Client: I'd like to understand the face of the target that this antibody covers. It looks like a ridge of helices with charged loops beside it. The target is the sulfurtransferase complex subunit TusB from Methylococcales, possibly one domain of it.

Target: MLHIVSKVPLTTRLFDRLGTNENDSVIITGDAVITVMREGEWANYWAVVVTQMTVNVLSVDLAIRGLVESDLVSGLKLVDYSGFVDLTVVHPVMHSWH

Starting antibody, heavy chain (HC) and light chain (LC): VH: EVQLVQSGPELKKPGASVKVSCKASGYTFTKYDMNWVRQAPGQGLEWMGWINTKKGKPTYADDFKGRFVFSLDTSVSTAYLQISSLKAEDTAVYYCERADFTDNWGQGTLVTVSS VL: DIQVTQSPSSLSASVGDRVTITCITSTDESWPLNWYQQKPGKVPKLLISGFFTLLPGVPSRFSGSGSGTDFTLTISSLQPEDVATYYCLQLKGTTQTFGQGTKVEIK

Modelled complex:
Amino acid sequence: MLHIVSKVPLTTRLFDRLGTNENDSVIITGDAVITVMREGEWANYWAVVVTQMTVNVLSVDLAIRGLVESDLVSGLKLVDYSGFVDLTVVHPVMHSWH
Amino acid sequence: EVQLVQSGPELKKPGASVKVSCKASGYTFTKYDMNWVRQAPGQGLEWMGWINTKKGKPTYADDFKGRFVFSLDTSVSTAYLQISSLKAEDTAVYYCERADFTDNWGQGTLVTVSS
Amino acid sequence: DIQVTQSPSSLSASVGDRVTITCITSTDESWPLNWYQQKPGKVPKLLISGFFTLLPGVPSRFSGSGSGTDFTLTISSLQPEDVATYYCLQLKGTTQTFGQGTKVEIK
């Protein structure tokens, strides 16, 4: 399953669900990209998730917000729109978190 | 290969200061934050806080706000823990740990405070 | 601050026994929970990260379980090399809190 995380605020319900699904992947887009900042409330939560599955972040949404990879939790995979489309092909089942 | 090498053991008197170093190698130092963890003899682990290695901004656990100061020298990929006005209760092993949950610890630095 | 109560504080068991260590947290808002092993004179070792995931090289006899405020580390068949102190770590936002530790010994 591909989890699409695009809106804030997040809840611990997201992370509880990710914890039970080893074969899932995450793509973080839109305003949700701010949640992967190293000092943020959710930084440690994402730091754990990246040890367990691929967590992708849409690079254009970072750039618009003035964020570079060194501002972020380590272990994220930065993808462009082409990479996002590829994830939707690989994962025919998707869940949008709003 | 990721390595965190800490400075050697310290023997201090009450009221003195100590500065523990943690030198990183095998990775880009400023991409990963650094935890500090204390363990008094025969006691459990205590999270002391962390430092953002890009911005140099520390965050301290409540019990460690005051005499404990985290700092950096990014030119030598080194994090520091400084303890001022040392007390006997500060006798402990102090660990640095890379704050990414990939199991990268320094070897620990024993600080002994005795009269 | 999060309060984390780990139990028991110590236990003694025979080789092959099932061992269970429990952490209880003061809030259900905290997540994820990690488990560490520390052998005498050694640095701590991360065994299990948040989603009960074993780190590479950790034996399959170790498992994590739980939800809400109650979390459990299980050793399905205790081995001599498992003699250590075990710590849980609770995360809430930027704050981390270790349990008091559980010392595991062989009878």
């Amino acid at each position: 399953m591909l989890h699409i995380v695009s809106k804030v605020p997040l809840t611990t319900r997201l992370f509880d669900r990710l914890g039970t699904n080893e074969n899932d992947s995450v793509i973080i887009t839109g305003d949700a990209v701010i949640t992967v900042m190293r000092e943020g409330e959710w930084a440690n939560y994402w730091a754990v998730v990246v040890t367990q599955m691929t967590v992708n972040v849409l690079s254009v949404d970072l750039a618009i917000r003035g964020l570079v990879e060194s501002d972020l939790v380590s272990g994220l995979k930065l993808v462009d729109y082409s990479g996002f489309v590829d994830l939707t092909v690989v994962h025919p089942v998707m869940h949008s978190w709003h | 290969e990721v390595q965190l090498v800490q400075s050697g053991p310290e023997l201090k008197k009450p009221g003195a200061s100590v500065k523990v170093s943690c030198k990183a190698s095998g990775y880009t130092f400023t991409k990963y934050d650094m935890n500090w963890v204390r363990q008094a003899p025969g006691q459990g682990l205590e999270w002391m806080g962390w430092i953002n290695t890009k911005k140099g901004k520390p965050t301290y656990a409540d019990d460690f706000k005051g005499r404990f100061v985290f700092s950096l020298d990014t030119s030598v990929s080194t994090a520091y823990l400084q303890i001022s006005s040392l007390k006997a209760e500060d006798t402990a092993v102090y660990y640095c740990e890379r704050a990414d949950f990939t199991d990268n610890w320094g070897q620990g630095t024993l600080v002994t405070v005795s009269s | 601050d999060i309060q984390v109560t780990q139990s028991p504080s110590s236990l003694s068991a025979s080789v092959g026994d099932r061992v269970t260590i429990t952490c209880i947290t003061s809030t259900d808002e905290s997540w994820p929970l990690n488990w560490y092993q520390q052998k005498p004179g050694k640095v701590p070792k991360l065994l299990i990260s948040g989603f009960f995931t074993l780190l590479p090289g950790v034996p399959s006899r170790f498992s994590g379980s739980g939800s809400g405020t109650d979390f459990t580390l299980t050793i399905s068949s205790l081995q001599p090399e498992d003699v250590a102190t075990y710590y849980c770590l609770q995360l809430k936002g930027t704050t981390q809190t270790f349990g008091q530790g559980t010392k595991v010994e062989i009878k």

Consultant: Number each chain straight through from its first residue. The surface then has two characters. Target residues Phe15, Gly19, Ala47, Val48 and Val49 form a largely apolar helical patch, with Tyr45, Asn44 and Gln52 around it. Beside it lie Arg38, Glu39, Glu69, Ser70, Asp71 and Ser74, which are charged or polar. In the starting model, HC Asp33 forms a salt bridge with target Arg38, HC Phe101 covers Asn44, Ala47 and Val48, and LC Phe51 reaches Phe15 and Val49. All the structures are modelled, and any effect on binding described here is likewise a computed prediction, not a measurement.

Client: The first trial combines HC p.Lys57His/LC p.Leu91Gly. HC Lys57, in CDR-H2, only grazes target Glu39, while LC Leu91, in CDR-L3, rests against Asn44. What happens?

Consultant: The pair is a better predicted binder, so both replacements enter the working design. HC His57 now hydrogen-bonds to Glu39 and lies against it, which may explain the gain. LC Gly91 has no lasting contact, but LC Trp31 now reaches Asn44. The two effects are not separated.

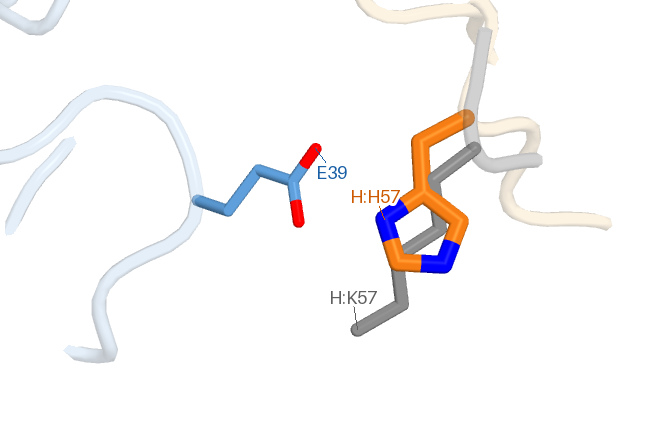
Close-up of HC p.Lys57His at target Glu39, with the old side chain in gray, the new one in orange and the target in blue. Each close-up shows one of several predicted models, with close polar atoms joined by dashes; the text follows the consensus of the predictions, so the two can differ.

Client: Next is HC p.Thr53Asp/LC p.Glu29Phe. HC Thr53, in CDR-H2, hydrogen-bonds to target Arg38. LC Glu29, in CDR-L1, uses its backbone to hydrogen-bond to Tyr45. Does an acid facing an arginine help?

Consultant: No, computed binding goes down sharply, and the working design stays as it was. HC Asp53 merely brushes Arg38, and LC Phe29 swaps the backbone bond for ring contact with Tyr45. Losing two hydrogen bonds is a plausible cause; opposite charge alone does not secure a salt bridge.

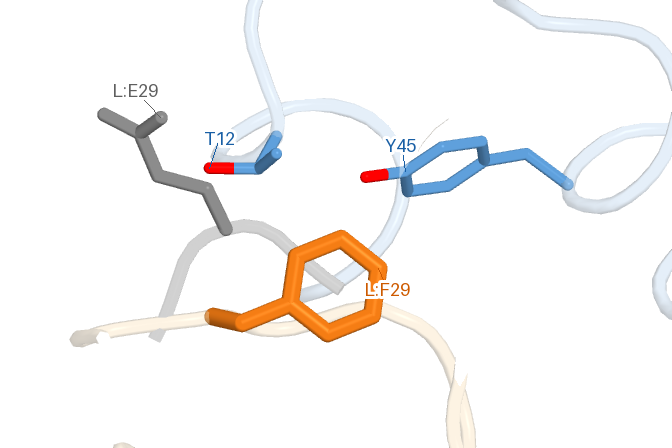
Close-up of LC p.Glu29Phe with target residues Thr12 and Tyr45.

Client: Then HC p.Phe101Leu/LC p.Asp28Glu. HC Phe101, in CDR-H3, covers target Ala47 and Val48, and LC Asp28, in CDR-L1, has slight contact with Thr12. Can a smaller apolar side chain do the job?

Consultant: This version is a poorer predicted binder and is set aside. HC Leu101 keeps Val48 and touches Thr51 but loses Ala47, while LC Glu28 holds no lasting contact. Leucine is smaller than phenylalanine and has no ring, so it may fill this apolar site less well, though the light-chain change could contribute.

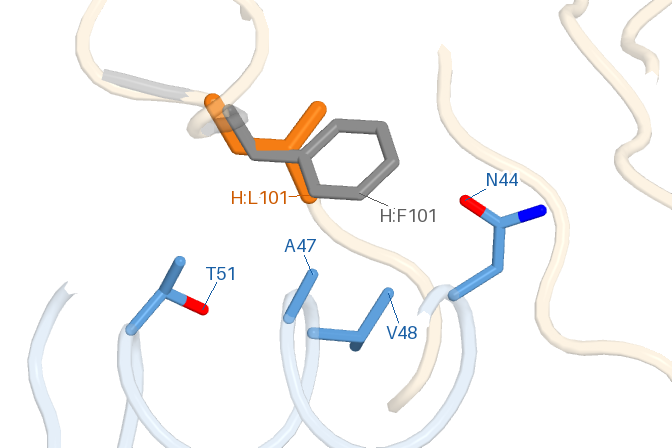
Close-up of HC p.Phe101Leu with target residues Asn44, Ala47, Val48 and Thr51.

Client: The next trial puts two acids in CDR-L1: LC p.Ser30Asp/LC p.Pro32Asp. Ser30 lightly touches target Thr12 and Tyr45, and Pro32 sits against Val48. What is the result?

Consultant: The double replacement is predicted to weaken binding greatly, so neither change is kept. The model gives no dependable placement for the altered complex, so new contacts cannot be read. A likely factor is the charge that Asp32 would bring to apolar Val48.

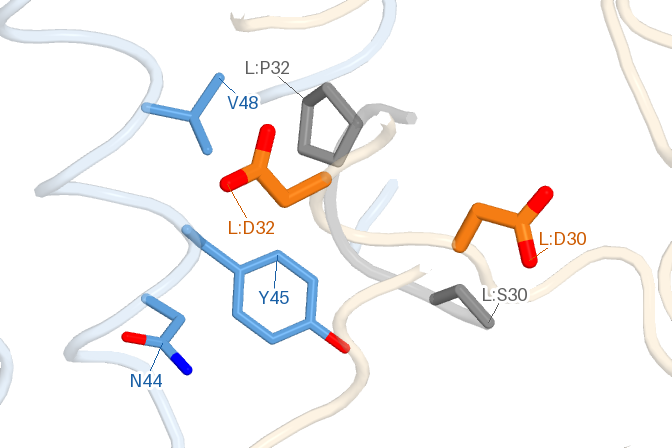
Close-up of LC p.Pro32Asp/LC p.Ser30Asp, the variant laid onto the earlier design's pose, with target residues Asn44, Tyr45 and Val48.

Client: Now HC p.Lys54Tyr/LC p.Thr95Arg. HC Lys54, in CDR-H2, hydrogen-bonds to target Ser70, lies along it and forms a salt bridge with Asp71. LC Thr95, in CDR-L3, touches nothing steadily. Is that salt bridge worth keeping?

Consultant: The predictions say it can go: the pair is predicted to strengthen binding, and both replacements join the working design. HC Tyr54 rests on Ser70 without the polar bonds, and LC Arg95 makes no steady contact. An aromatic ring may suit this spot better than a flexible charged chain, but the trial does not isolate it.

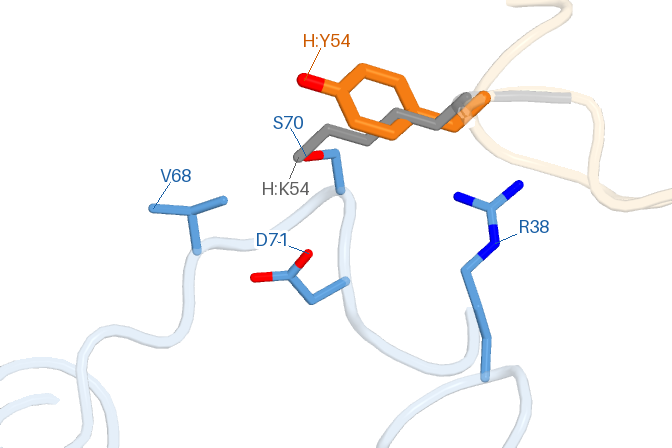
Close-up of HC p.Lys54Tyr with target residues Arg38, Val68, Ser70 and Asp71.

Client: What if lysine returns at both places, as HC p.Tyr54Lys/HC p.His57Lys? In the working design, Tyr54 lies on target Ser70, and His57 both hydrogen-bonds to Glu39 and rests against it.

Consultant: Computed binding falls a long way, and the working design keeps Tyr54 and His57. Lys54 regains its hydrogen bond to Ser70, and Lys57 forms a salt bridge with Glu39. Meanwhile HC Lys31 loses its salt bridge with Glu69, so crowding positive charge here may disturb a useful pairing.

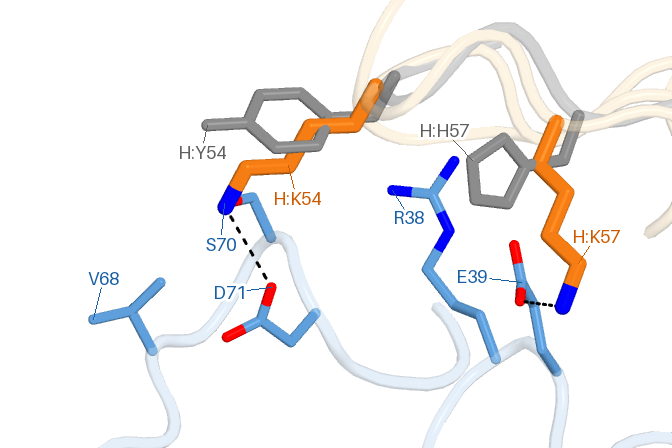
Close-up of HC p.Tyr54Lys/HC p.His57Lys with target residues Arg38, Glu39, Val68, Ser70 and Asp71.

Client: The following trial, HC p.Tyr32Val/HC p.Trp50Lys, removes two rings. Tyr32, in CDR-H1, rests on target Ser74, and Trp50, in CDR-H2, covers Glu39. How does it fare?

Consultant: It is a better predicted binder, and both replacements are carried forward. Yet Val32 only skims Arg38 and Ser74, Lys50 has slight contact with Arg38 and Asn44, and LC Thr53 no longer lies against Gln52. The listed contacts do not explain the gain, nor do they show which replacement matters.

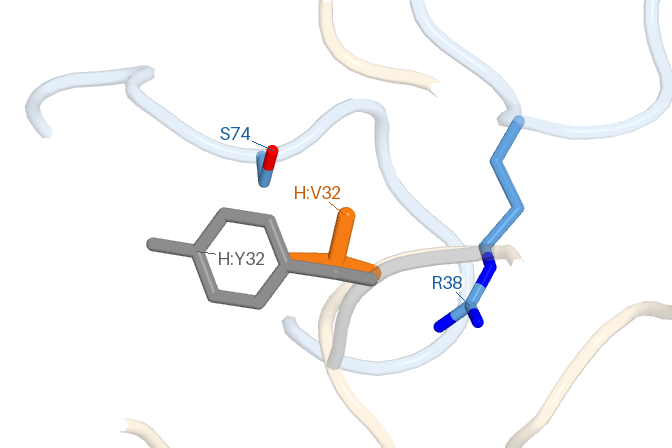
Close-up of HC p.Tyr32Val with target residues Arg38 and Ser74.

Client: With those in place, HC p.Thr30Leu/HC p.Tyr54Lys is tried. Thr30, in CDR-H1, hydrogen-bonds to target Arg38 through its backbone, and Tyr54 still rests on Ser70.

Consultant: The pair is predicted to be harmful, so the working design is unchanged. Leu30 preserves the backbone bond. Lys54 gains a hydrogen bond to Ser70 and a salt bridge with Asp71, but HC Lys31 loses its salt bridge with Glu69. One ionic contact seems to be traded for another, which may leave no net benefit.

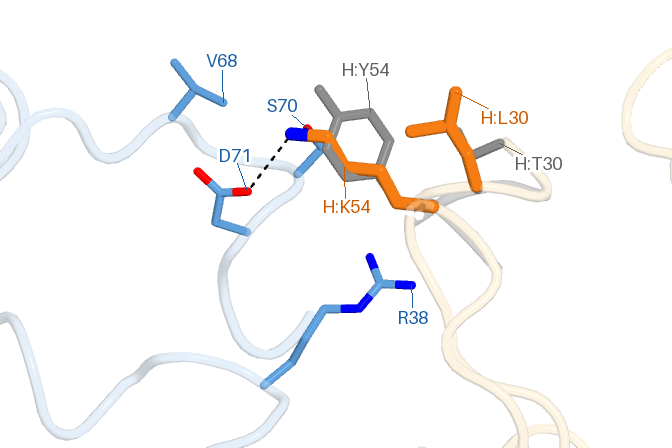
Close-up of HC p.Tyr54Lys/HC p.Thr30Leu with target residues Arg38, Val68, Ser70 and Asp71.

Client: On to HC p.Lys55Leu/LC p.Phe51Leu. HC Lys55, in CDR-H2, just reaches target Asp71. LC Phe51, in CDR-L2, covers Phe15, Gly19, Val48, Val49 and Gln52. How much does that broad contact count?

Consultant: Less than it appears, at least in this pairing: the change is predicted to be harmless, with computed binding about level. It brings no gain, so it is not adopted. LC Leu51 has no steady contact and HC Leu55 only grazes Glu39, while LC Thr53 now rests against Gln52. The contacts do not explain why so large a loss costs so little.

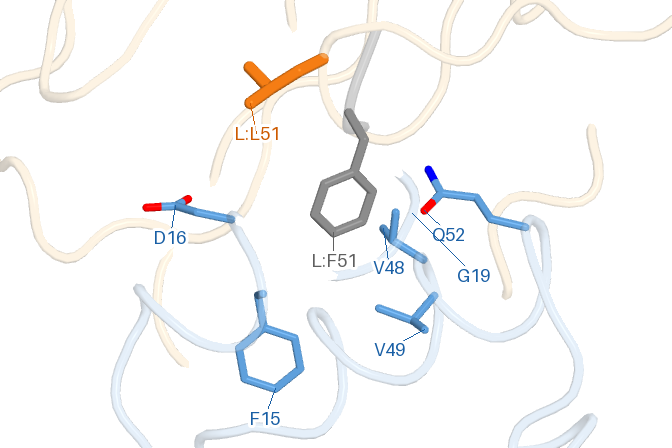
Close-up of LC p.Phe51Leu with target residues Phe15, Asp16, Gly19, Val48, Val49 and Gln52.

Client: Would a larger ring help? The next trial is HC p.Tyr54Trp/LC p.Arg95Lys. HC Tyr54 lies on target Ser70, and LC Arg95 lightly touches Asn44.

Consultant: Predicted binding is essentially unchanged, and the working design keeps Tyr54 and Arg95. Trp54 also rests on Ser70, and LC Lys95 has no lasting contact. Both Tyr and Trp are aromatic, which may be why they look interchangeable here.

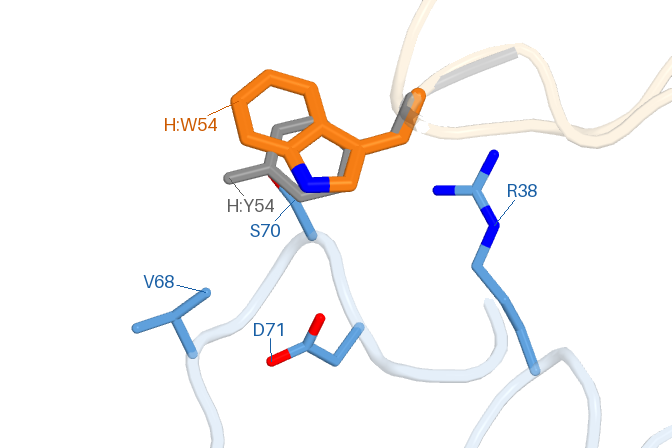
Close-up of HC p.Tyr54Trp with target residues Arg38, Val68, Ser70 and Asp71.

Client: HC Lys31 has come up several times. HC p.Lys31Ser/HC p.His57Lys replaces it in CDR-H1, where it has a salt bridge with target Glu69. His57 still hydrogen-bonds to Glu39 and lies against it.

Consultant: This is a poorer predicted binder, and neither replacement is retained. Ser31 only skims Arg38 and Ser74, while Lys57 forms a salt bridge with Glu39. Serine carries no charge to pair with Glu69, a likely part of the loss, but the change at 57 clouds the reading.

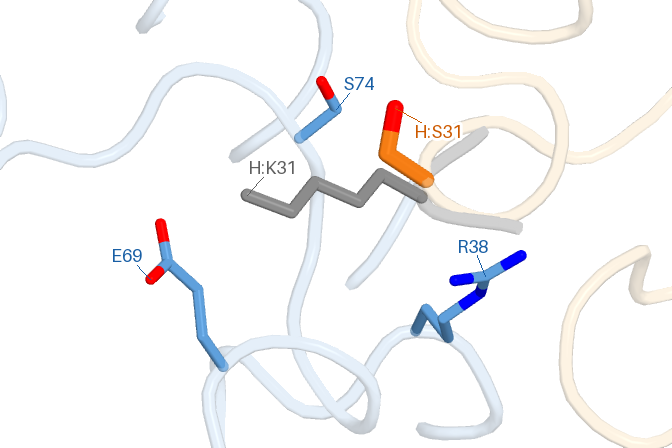
Close-up of HC p.Lys31Ser with target residues Arg38, Glu69 and Ser74.

Client: HC p.Val32Glu/LC p.Phe51Val comes next. HC Val32 has slight contact with target Arg38 and Ser74. LC Phe51 still spans Phe15, Gly19, Val48, Val49 and Gln52.

Consultant: Computed binding goes down, so the working design stands. HC Glu32 gains a hydrogen bond to Ser74, but LC Val51 has no steady contact, and the backbone bond from LC Gly50 to Gln52 disappears. The lost light-chain contacts may outweigh the new bond, though neither replacement is tested alone.

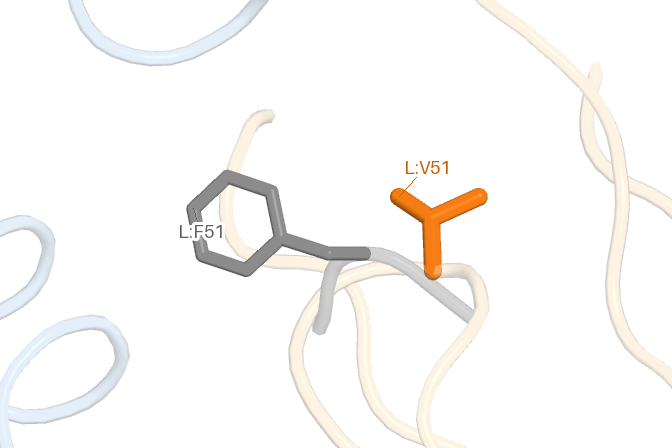
Close-up of LC p.Phe51Val, the old binder laid onto the new pose, with no target residue close enough to be drawn.

Client: Suppose two of the original heavy-chain residues come back, as HC p.Val32Tyr/HC p.Tyr54Lys. Val32 grazes target Arg38 and Ser74, and Tyr54 rests on Ser70.

Consultant: The double return is predicted to weaken binding, and the working design keeps Val32 and Tyr54. Tyr32 again lies on Ser74, and Lys54 stays against Ser70. LC Pro32 regains Val48, but LC Phe51 loses Phe15. With gains and losses mixed, the contacts give no clear reason.

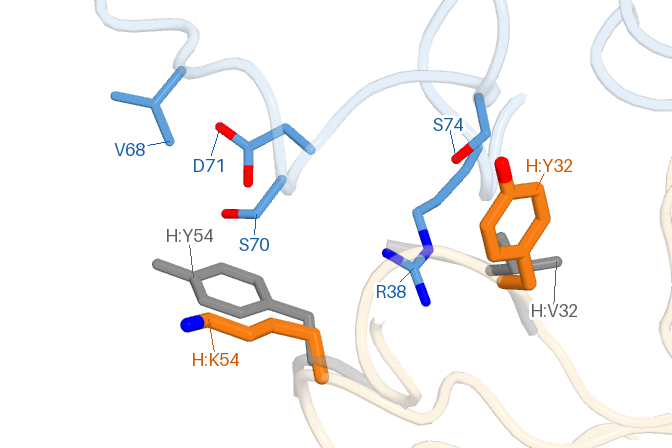
Close-up of HC p.Tyr54Lys/HC p.Val32Tyr with target residues Arg38, Val68, Ser70, Asp71 and Ser74.

Client: Can a longer acid in CDR-H3 do more? HC p.Asp100Glu/LC p.Thr53Leu starts from HC Asp100, which lightly touches target Ala47, Thr51 and Ser74, and LC Thr53 in CDR-L2, which hydrogen-bonds to Gln52.

Consultant: It is predicted to be harmful, and the original pair stays. HC Glu100 does gain a hydrogen bond to Ser74 and lies against it. LC Leu53 still touches Gln52 but cannot hydrogen-bond through its apolar side chain, which may be where the cost arises.

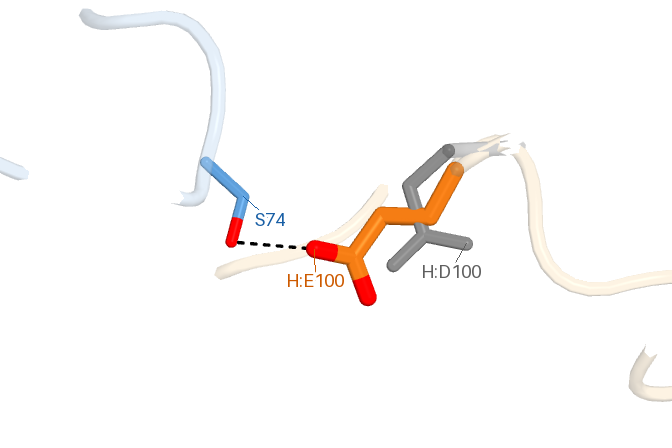
Close-up of HC p.Asp100Glu with target residue Ser74.

Client: The next trial concerns target Arg38 directly: HC p.Thr30Asn/HC p.Asp33Ile. Thr30 hydrogen-bonds to Arg38 through its backbone, and Asp33, also in CDR-H1, forms a salt bridge with it.

Consultant: Predicted binding drops severely, so both original residues remain. The modelled complex has no trustworthy arrangement from which to read new contacts. Isoleucine has no charge to offer Arg38, so losing that salt bridge is a reasonable suspect, though Asn30 may add to the damage.

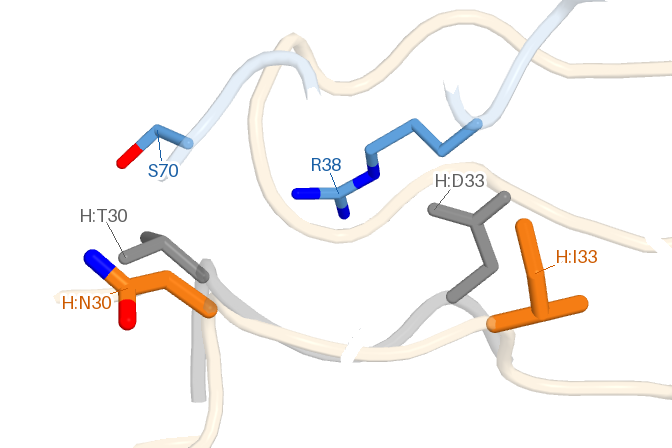
Close-up of HC p.Asp33Ile/HC p.Thr30Asn, the variant laid onto the earlier design's pose, with target residues Arg38 and Ser70.

Client: And reversing the charge at 31, with HC p.Lys31Asp/HC p.Tyr54Lys? Lys31 pairs with target Glu69, and Tyr54 lies on Ser70.

Consultant: That combination is a poorer predicted binder, and it is not kept. Asp31 only brushes Arg38, Ser70 and Ser74, while Lys54 hydrogen-bonds to Ser70. An acid cannot replace lysine's salt bridge with acidic Glu69, which probably contributes.

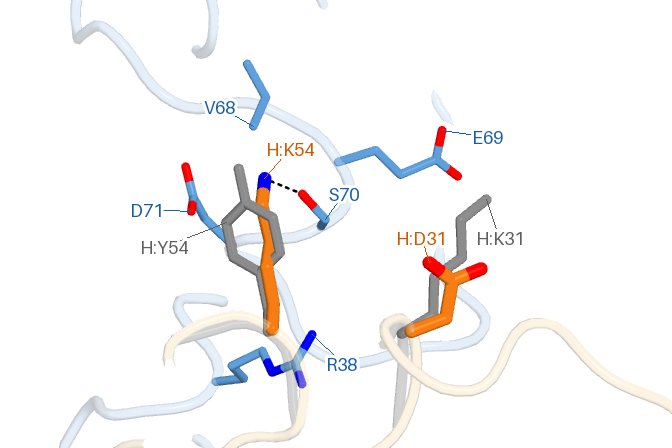
Close-up of HC p.Tyr54Lys/HC p.Lys31Asp with target residues Arg38, Val68, Glu69, Ser70 and Asp71.

Client: Then HC p.Asp100Leu/LC p.Gly93Glu. HC Asp100 makes light contact with target Ala47, Thr51 and Ser74. LC Gly93, in CDR-L3, hydrogen-bonds to Asn44 through its backbone.

Consultant: Computed binding collapses, and the working design is left alone. The model cannot place this complex reliably, so there are no new contacts to interpret. A negative charge at LC 93, near the target's acidic loop, may be unwelcome, but HC Leu100 could share the blame.

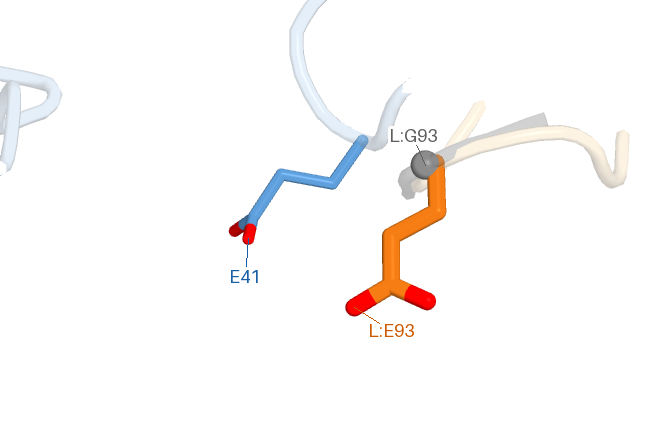
Close-up of LC p.Gly93Glu, the variant laid onto the earlier design's pose, with target residue Glu41.

Client: Which design stands at the end?

Consultant: The one formed when HC p.Tyr32Val/HC p.Trp50Lys joined the earlier gains. It also carries HC p.Lys54Tyr/HC p.Lys57His and LC p.Leu91Gly/LC p.Thr95Arg. It is a far better predicted binder than the start, and its modelled interface is confident.

Final antibody, both chains: VH: EVQLVQSGPELKKPGASVKVSCKASGYTFTKVDMNWVRQAPGQGLEWMGKINTYKGHPTYADDFKGRFVFSLDTSVSTAYLQISSLKAEDTAVYYCERADFTDNWGQGTLVTVSS VL: DIQVTQSPSSLSASVGDRVTITCITSTDESWPLNWYQQKPGKVPKLLISGFFTLLPGVPSRFSGSGSGTDFTLTISSLQPEDVATYYCLQGKGTRQTFGQGTKVEIK

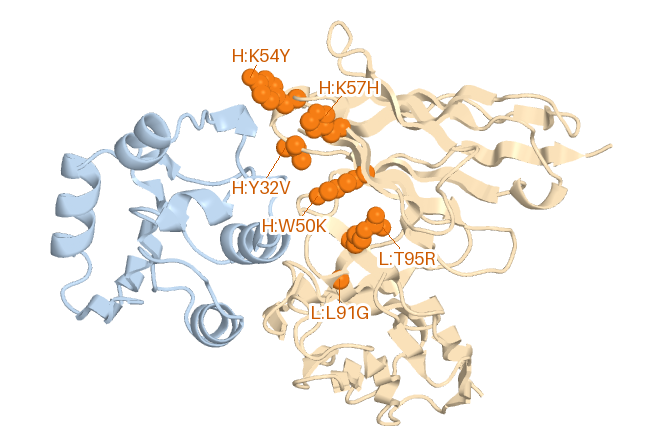
The whole final complex, with the target in pale blue, the binder in pale orange and the side chains that differ from the start as orange spheres.

Client: So what does this target want from a binder?

Consultant: On the charged side, the predictions favor an acid at HC 33 for target Arg38, a lysine at HC 31 for Glu69, and threonine at HC 53, which hydrogen-bonds to Arg38. At HC 57, histidine against Glu39 looks better than lysine, even though lysine can form a salt bridge there. At HC 54, an aromatic residue over Ser70 is favored: every trial that restores lysine fares worse, though always alongside another change. Valine at HC 32 and lysine at HC 50 arrive together in a gain that the contacts leave unexplained.

On the apolar side, the predictions favor a large aromatic at HC 101 over Ala47 and Val48, and an uncharged proline at LC 32 near Tyr45 and Val48. LC 51 is less certain: phenylalanine makes broad contact, yet leucine is tolerated in one pairing, while valine appears in a losing one. Threonine at LC 53 suits Gln52, and glycine at LC 93 supplies a backbone bond to Asn44.

Avoid acids at LC 32 and LC 93, and be wary of replacing the charged residues at HC 31 and HC 33. Don't judge a replacement by a new salt bridge or hydrogen bond alone, because several losing designs gain one. Most of these lessons come from paired replacements, so testing each change singly is the natural way to firm them up.